The target was nucleoside-diphosphate kinase from Hyphomicrobiales.

Target sequence: MNSPFTPKLTPRDFSILETALATQSMRGDLLVAALRKKLNSAEIVFADDIPEDVVTIGSHVVFSVNDGWPCECLLVMPDQLVRGATCLTVASLRGLGMLGLSVGAWTEINCGSGRERLDVLQVLAQPEAASRARRAARQMRLVYSRDDQQPSAARRTPGPERPLGDDPGPSAA

Starting minibinder sequence: SNLKLPFSPEDLLKDIEGRKPFSPEDSPYQKLVVEEVLKQYGLPEGNYKAEFYKSEKYDYNVLIYKAKGKTYVFAAKKKNQ

Backbone model:
Amino acid sequence: MNSPFTPKLTPRDFSILETALATQSMRGDLLVAALRKKLNSAEIVFADDIPEDVVTIGSHVVFSVNDGWPCECLLVMPDQLVRGATCLTVASLRGLGMLGLSVGAWTEINCGSGRERLDVLQVLAQPEAASRARRAARQMRLVYSRDDQQPSAARRTPGPERPLGDDPGPSAA
Amino acid sequence: SNLKLPFSPEDLLKDIEGRKPFSPEDSPYQKLVVEEVLKQYGLPEGNYKAEFYKSEKYDYNVLIYKAKGKTYVFAAKKKNQ
């Protein structure tokens, strides 16, 4: 059953899936069929442009199964499945199904003996958005500061001792 | 590098005066940007108020952070992409 949403994949995530198909590293008729469907239907979106609410590899996702209680997972590559956090591999029907979906999107997966509906409820962390946020923060420069309780006092011009990630400040007041 | 800004702080604040801010609470991305700025500047990460504005005249993104009775104004040139 098709989701009404077009999946969005970064070039990195698309390439990971392409390689998995080419090397046959994902096995089983249902998983291979889901892999082909994802690759054929996805829109490729660069990491700097992908919306922050899209599930990417490395994302921390909140989802539900058949309208059940929310589940949390970190979506990972199969070789990353050893941490103490709850993980879901992209090499699984659920992980592959959610990859590329936005918050509010759903998909139906075929489990062989039945179907599951997965709803993406929240993306708590997306690596691509975190990387953009770090770069954006590095571009921010302190241009002005004031003590809000000072009446009309001359404002201090920001100087090299104000932290903006360029220099260690001399001393804190 | 330290670049000269194309505006005074007064001119920047005048350009955004009365504009509707973007709240970080409505955007996980903007919340992450605030958190990273605070870490980079060694500023308190609790009990603050932050608002984003766009300066249309200068094409800058502006972050106003208030905590402990102080106001800090950050700006970054908007990227073309």
């Amino acid at each position: 059953m098709n989701s009404p949403f077009t999946p969005k994949l970064t070039p990195r995530d698309f390439s990971i899936l392409e390689t998995a198909l080419a090397t046959q590293s994902m096995r089983g008729d249902l998983l291979v069929a889901a892999l082909r469907k994802k690759l054929n239907s996805a829109e490729i979106v660069f990491a700097d442009d992908i919306p922050e609410d899209v599930v990417t590899i490395g994302s921390h996702v909140v989802f539900s199964v058949n309208d059940g209680w929310p589940c949390e997972c970190l979506l990972v590559m199969p070789d990353q499945l050893v941490r103490g956090a709850t993980c879901l591999t992209v090499a699984s029907l659920r992980g592959l199904g959610m990859l590329g979906l936005s918050v509010g999107a759903w998909t139906e997966i075929n489990c062989g003996s039945g179907r599951e509906r997965l709803d993406v409820l929240q993306v708590l962390a997306q690596p691509e958005a975190a990387s953009r946020a770090r770069r954006a923060a590095r571009q921010m420069r302190l241009v002005y500061s004031r003590d809000d309780q000072q009446p009309s006092a001359a404002r201090r011009t920001p100087g090299p001792e104000r932290p903006l990630g360029d220099d260690p400040g001399p001393s804190a007041a | 590098s330290n670049l000269k800004l194309p505006f005074s702080p007064e001119d920047l604040l005048k350009d955004i005066e009365g504009r509707k801010p973007f709240s970080p609470e409505d955007s996980p991305y903007q919340k992450l940007v605030v958190e990273e700025v605070l870490k980079q500047y060694g500023l308190p990460e609790g009990n603050y108020k932050a608002e984003f504005y766009k300066s249309e005249k200068y094409d800058y993104n502006v972050l106003i952070y208030k905590a402990k009775g102080k106001t800090y104004v950050f700006a970054a040139k908007k990227k073309n992409q």

All structures and effects on binding described here were computed predictions, not laboratory measurements.

## Trial 1: S8P and K70R

Binder S8, in a loop, had no steady target contact, and K70, on strand 3, only grazed target R146, D147 and D148. Once S8P and K70R were in place, the binder was predicted to bind more tightly, and the variant became the current lead.

R70 hydrogen-bonded to target S145 and packed against target R146 and R162, while P8 made no lasting contact. The pose shifted, and binder L3 gained packing against target R141 and V143 and a backbone hydrogen bond to target L142. These gains may have outweighed some packing lost along binder helix 2, but neither replacement was tested alone.

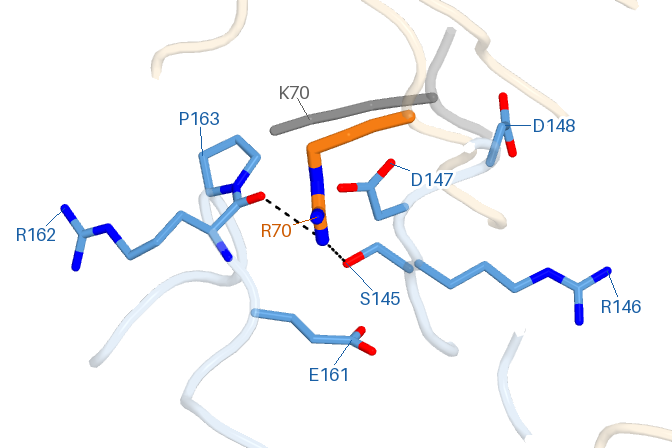
K70R is shown near target S145, R146 and R162, with the old side chain gray, the new one orange and target residues blue. The close-ups each come from a single predicted structure, whose polar contacts are dashed; the discussion ignores those that don't recur across predictions.

## Trial 2: E36D and Y72E

Binder E36, on helix 2, touched target A137 and formed a salt bridge with target R138. Binder Y72, on strand 3, lay against target L142 and S145. The replacements were about neutral for predicted affinity, and the current lead stayed.

The shorter D36 lost the salt bridge, and E72 left target L142 but hydrogen-bonded to target S145. New contacts, including binder A75 against target V143, may have offset the losses.

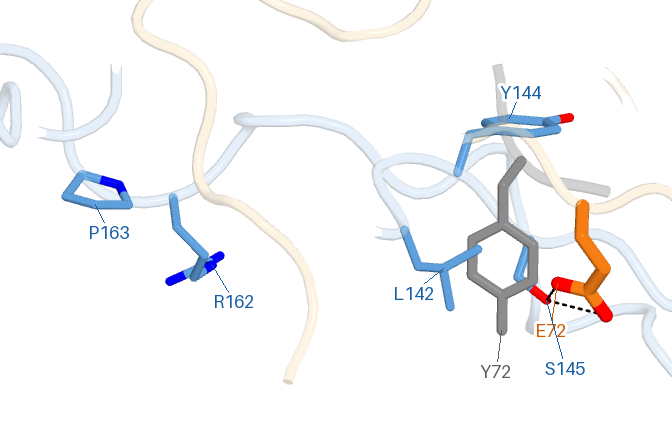
Y72E is shown with target L142, Y144 and S145.

## Trial 3: L63I and A75Q

Binder L63, on strand 2, packed against target M140, and binder A75, on strand 3, paired its backbone with target R141. Following L63I and A75Q, the modelled complex was less stable, and both were dropped.

Both positions kept their contacts, and Q75 also reached target V143. However, the pose shifted and binder L3 lost its hold on target R141 to V143, possibly because the larger glutamine competed for the same space.

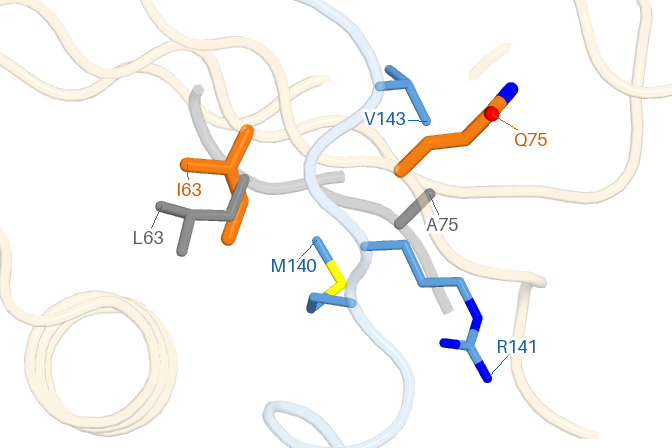
A75Q and L63I are shown with target M140, R141 and V143.

## Trial 4: N2S and V37L

Binder N2, in the N-terminal loop, brushed target L142 and V143, while binder V37, on helix 2, rested on target A137 and M140. Of the current lead and the variant, the better predicted binder was the current lead.

S2 remained marginal, and L37 kept valine's partners. Elsewhere, binder Y29 lost target E52 and Q126, and binder P9 lost target V143. The longer leucine may have nudged helix 2, though the local contacts offered no clear explanation.

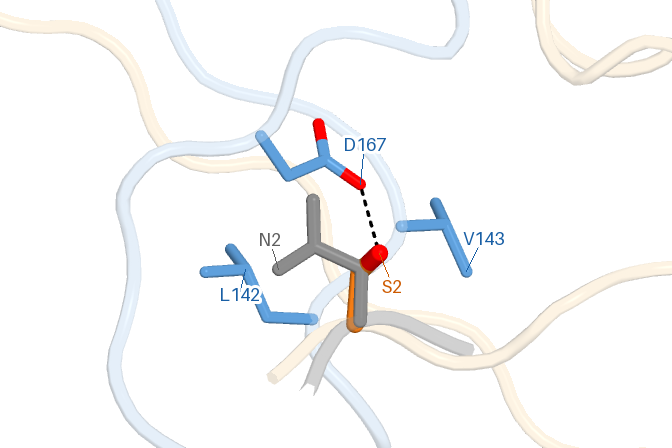
N2S is shown near target L142 and V143, with the old binder laid onto the new pose.

## Trial 5: V73K and A75M

On strand 3, binder V73 made backbone hydrogen bonds with target V143 and Y144 and packed against the latter, while binder A75 paired with target R141. V73K and A75M seemed to diminish predicted affinity greatly, and were discarded.

The variant could not be placed reliably on the target, so its contacts were unknown. Valine favors strands, and a charged lysine there, with added bulk at 75, may have disrupted the pairing between the chains.

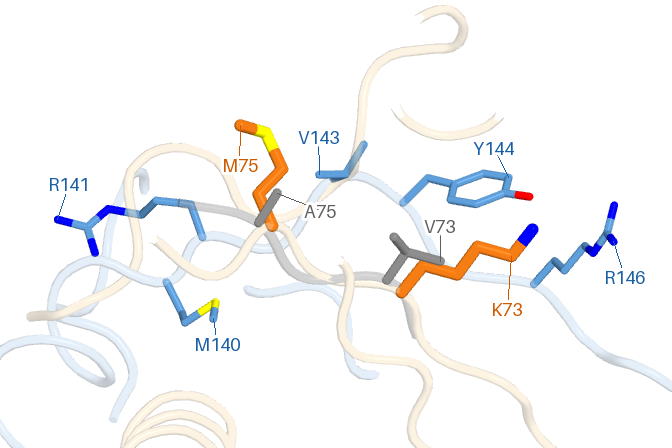
V73K and A75M are shown near target R141, V143 and Y144, with the variant laid onto the earlier design's pose.

## Trial 6: Y29N and T71L

Binder Y29, on helix 2, packed against target E52, A129 and A130 and hydrogen-bonded to the backbone of target Q126. Binder T71, on strand 3, paired its backbone with target R146 and hydrogen-bonded to target D148. With Y29N and T71L, the binder was predicted to grip worse, so the current lead stayed.

N29 hydrogen-bonded to target E52 and still touched target A129. L71 kept the pairing and leaned on target R146, but had no hydroxyl for target D148. Losing that bond or the tyrosine's wider contacts could have been responsible.

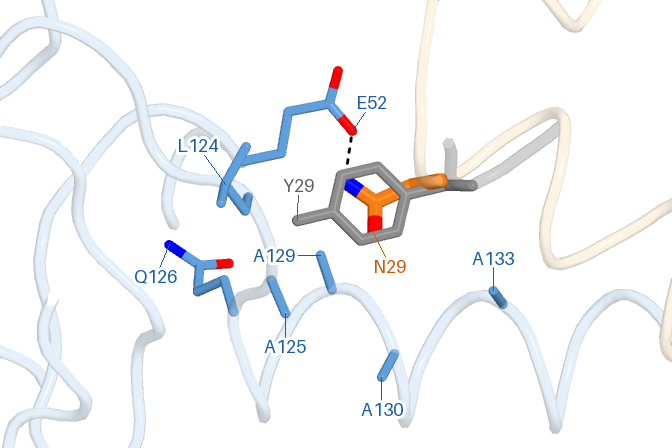
Y29N is shown with target E52, Q126, A129 and A130.

## Trial 7: V37N and N61D

Binder V37 sat against target A137 and M140, and binder N61, on strand 2, just reached that methionine. Once V37N and N61D were made, the binder was expected to bind more loosely, and neither was kept.

N37 only skimmed valine's partners, and D61 remained peripheral. An amide and a new charge were probably poor matches for this nonpolar patch.

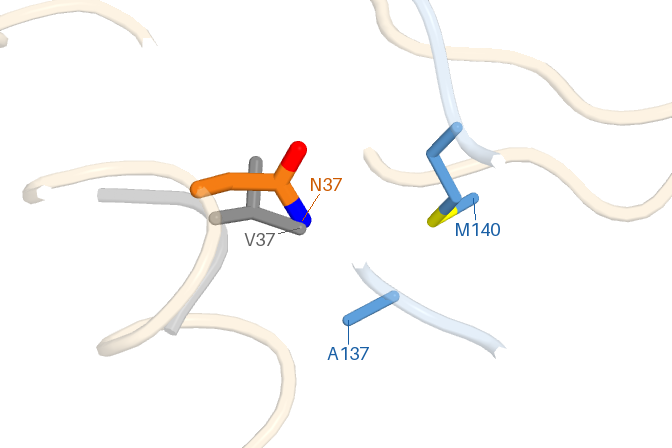
V37N is shown with target A137 and M140.

## Trial 8: Y41Q and F74Y

Binder Y41, on helix 2, packed against target L142 and hydrogen-bonded to its backbone. Binder F74, on strand 3, covered target M140, R141 and L142. The replacements reduced computed affinity and were set aside.

Y74 kept phenylalanine's partners, but Q41 had no stable contact, and the pose moved. Likely causes were the lost anchor at 41, the new hydroxyl at 74 amid nonpolar side chains, or both.

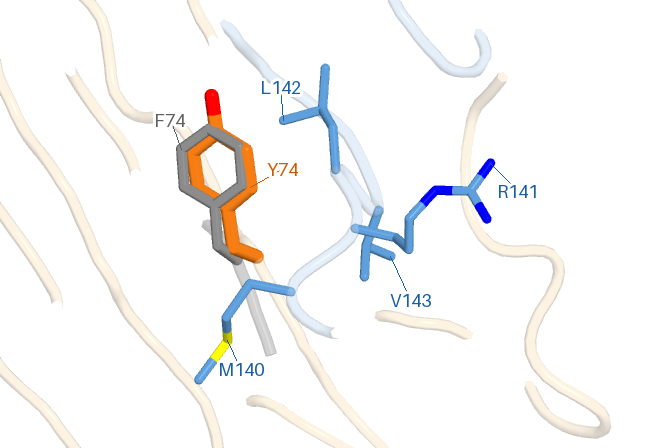
F74Y is shown with target M140, R141 and L142.

## Trial 9: L3I and Y29W

Binder L3, in the N-terminal loop, lay against target R141 and V143 and shared a backbone hydrogen bond with target L142. Binder Y29 contacted target E52, Q126, A129 and A130. Following L3I and Y29W, the predicted complex was less stable, leaving the current lead in place.

In a shifted pose, I3 touched only target R141, and W29 only target A133. Isoleucine's branch near the backbone and tryptophan's larger ring may each have fitted poorly.

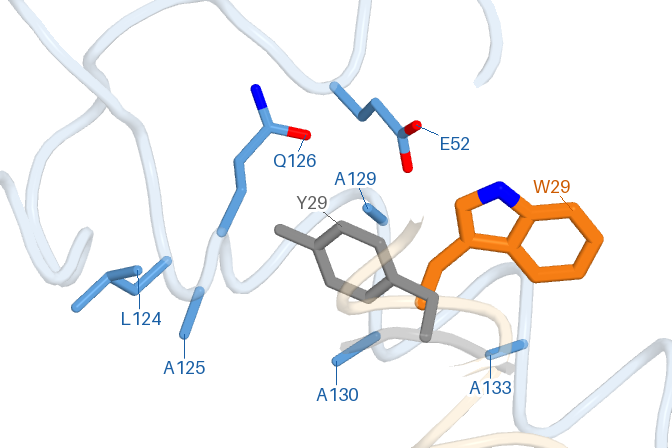
Y29W is shown with target E52, A129, A130 and A133.

## Trial 10: Y41R and R70H

Binder Y41 held target L142, while binder R70 contacted target S145, R146 and R162. Of the current lead and the variant, neither was clearly the better predicted binder, so the current lead stayed.

R41 hydrogen-bonded to the backbones of target A137 and M140, and H70 rested against target D147. The pose changed, moving binder Y29 to target R132 and A133. Unlike glutamine earlier, arginine at 41 still reached the target backbone, which may explain why it was tolerated.

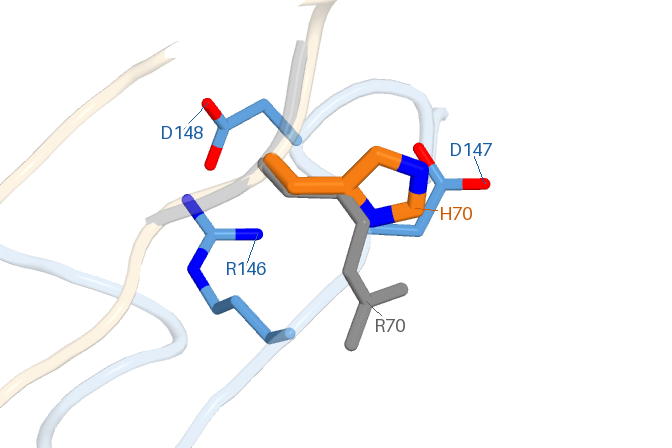
R70H is shown near target R146, D147 and D148, with the old binder laid onto the new pose.

## Trial 11: Y29V and R70Y

Binder Y29 touched target E52, Q126, A129 and A130, and binder R70 engaged target S145, R146 and R162. Y29V and R70Y appeared to diminish modelled affinity and were not carried forward.

V29 retained packing against target E52 and A129, and Y70 met only target D147. Neither hydrogen-bonded to the target, which perhaps mattered, although the bond at 70 had also been lost in the neutral trial 10.

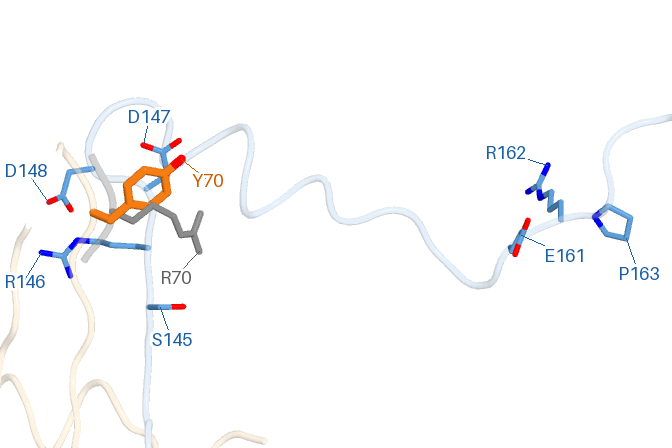
R70Y is shown with target S145, R146, D147 and R162.

## Trial 12: F52Y and A76V

Binder F52, on strand 1, had no persistent target contact, and binder A76, on strand 3, sat against target Q139 and M140. With F52Y and A76V, the binder's predicted grip was worse, and both were dropped.

Y52 now touched target M140, and V76 kept alanine's partners. Binder P9 lost target V143, and binder Y29 traded target E52 and Q126 for R132 and A133. Extra bulk around the target methionine may have strained the fit.

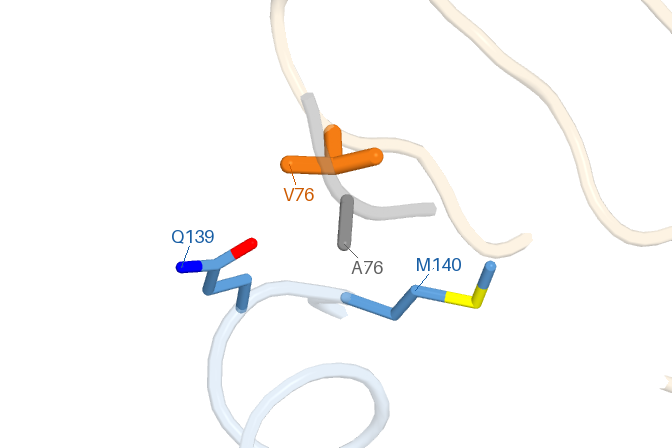
A76V is shown with target Q139 and M140.

## Trial 13: L3M and L63E

Binder L3 ran alongside target R141 to V143, and binder L63 pressed against target M140. Once L3M and L63E were introduced, the binder was predicted to bind far more loosely, and the current lead stayed.

No trustworthy pose emerged. Burying a charge beside target M140 was a plausible cause, since nonpolar isoleucine at 63 had preserved that contact, but L3M could also have contributed.

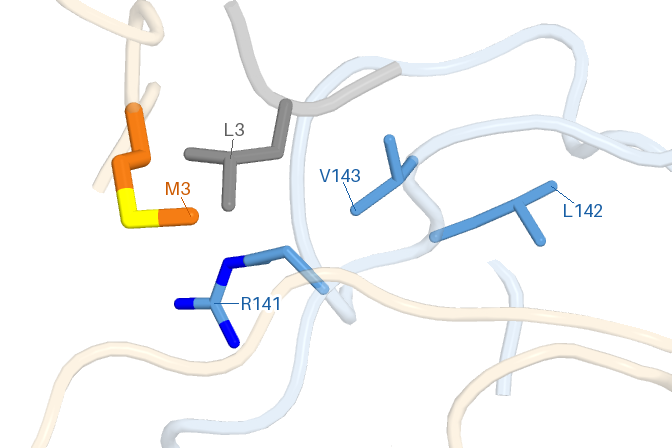
L3M is shown near target R141, L142 and V143, with the variant laid onto the earlier design's pose.

## Trial 14: L32E and Q40E

On helix 2, binder L32 packed against target A130, and binder Q40 hydrogen-bonded to the backbone of target A137. The replacements reduced predicted affinity and were not kept.

The pose shifted, with E40 forming a salt bridge to target R141 and E32 merely grazing target R134. The new charge pair apparently did not repay the lost nonpolar packing and hydrogen bond.

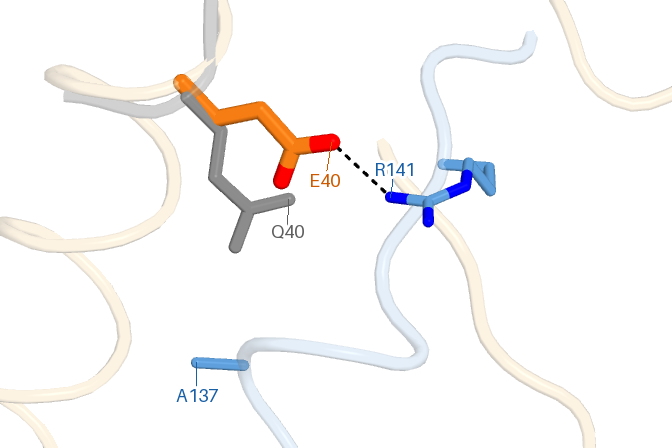
Q40E is shown near target A137 and R141, with the old binder laid onto the new pose.

## Trial 15: L3A and V37A

Binder L3 contacted target R141 to V143, and binder V37 covered target A137 and M140. Following L3A and V37A, the computed complex was less stable, so the current lead was retained.

The pose moved. A3 kept target R141 and the backbone bond to target L142 but lost target V143, while A37 scarcely reached target A137. Alanine was probably too small at one or both sites.

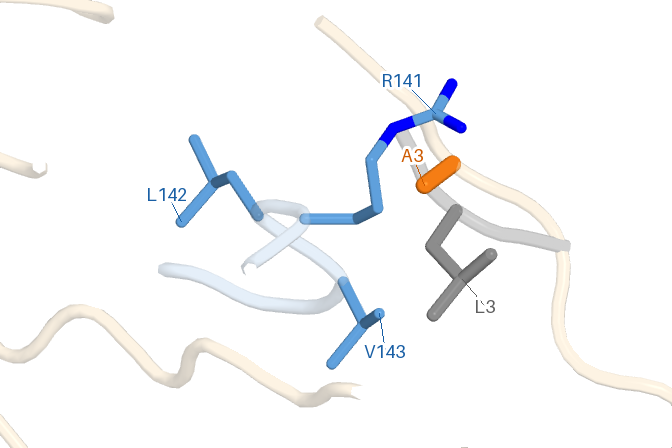
L3A is shown near target R141, L142 and V143, with the old binder laid onto the new pose.

## Trial 16: N2L and Y29S

Binder N2 lightly touched target L142 and V143, and binder Y29 contacted target E52, Q126, A129 and A130. Of the current lead and the variant, the better predicted binder was the variant, so both replacements were carried forward.

L2 packed against target L142. S29 touched target A129 and hydrogen-bonded to target E52 through both backbone and side chain. Binder S27 also bonded to that glutamate, and binder L32 gained target A133. The small serine may have let helix 2 settle while leucine added nonpolar contact, but their contributions were not separated.

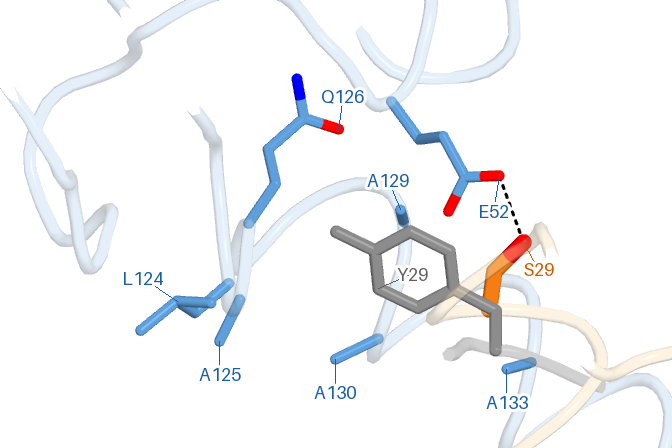
Y29S is shown with target E52, A129 and A133.

## The final design

The best design came from trial 16 and carried N2L, S8P, Y29S and K70R. It was predicted to bind far better than the start, with a confidently modelled interface.

Final sequence: SLLKLPFPPEDLLKDIEGRKPFSPEDSPSQKLVVEEVLKQYGLPEGNYKAEFYKSEKYDYNVLIYKAKGRTYVFAAKKKNQ

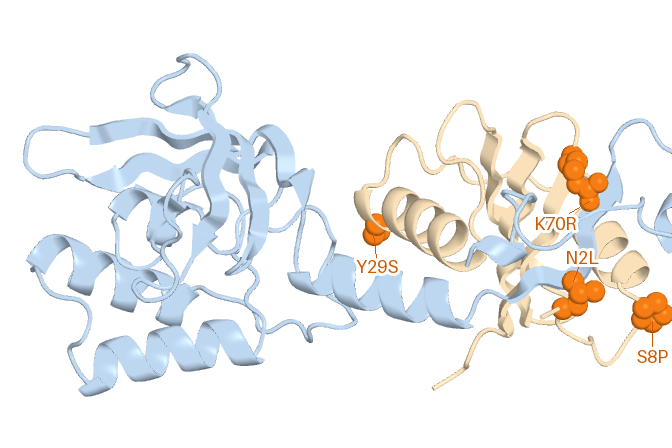
The final complex is shown with the target pale blue, the binder pale orange and side chains that differ from the start as orange spheres.

## What the target wanted

Replacements came in pairs, so preferences at single positions remained inferences. The predictions favored backbone pairing of binder G69, T71, V73 and A75 along target R141 to D148, joined by binder L3 at target L142. They also favored nonpolar cover: binder V37, L63, F74 and a small A76 around target M140, binder L2 and Y41 on target L142, binder L3 on target V143, and binder L32 on the target helix at A130.

At binder position 29, the favored design had a small hydrogen-bonding serine facing target E52. A bond alone seemed insufficient, since the asparagine variant made one and fared worse. Binder positions 36, 41, 70 and 72 tolerated some changes, and R70 had no steady contact in the final interface.

The predictions disfavored variants with charge at binder 63 or 73 most strongly. They also went against variants that put charge at 32, added bulk at 75 or 76, or replaced L3 or V37, even with similar side chains.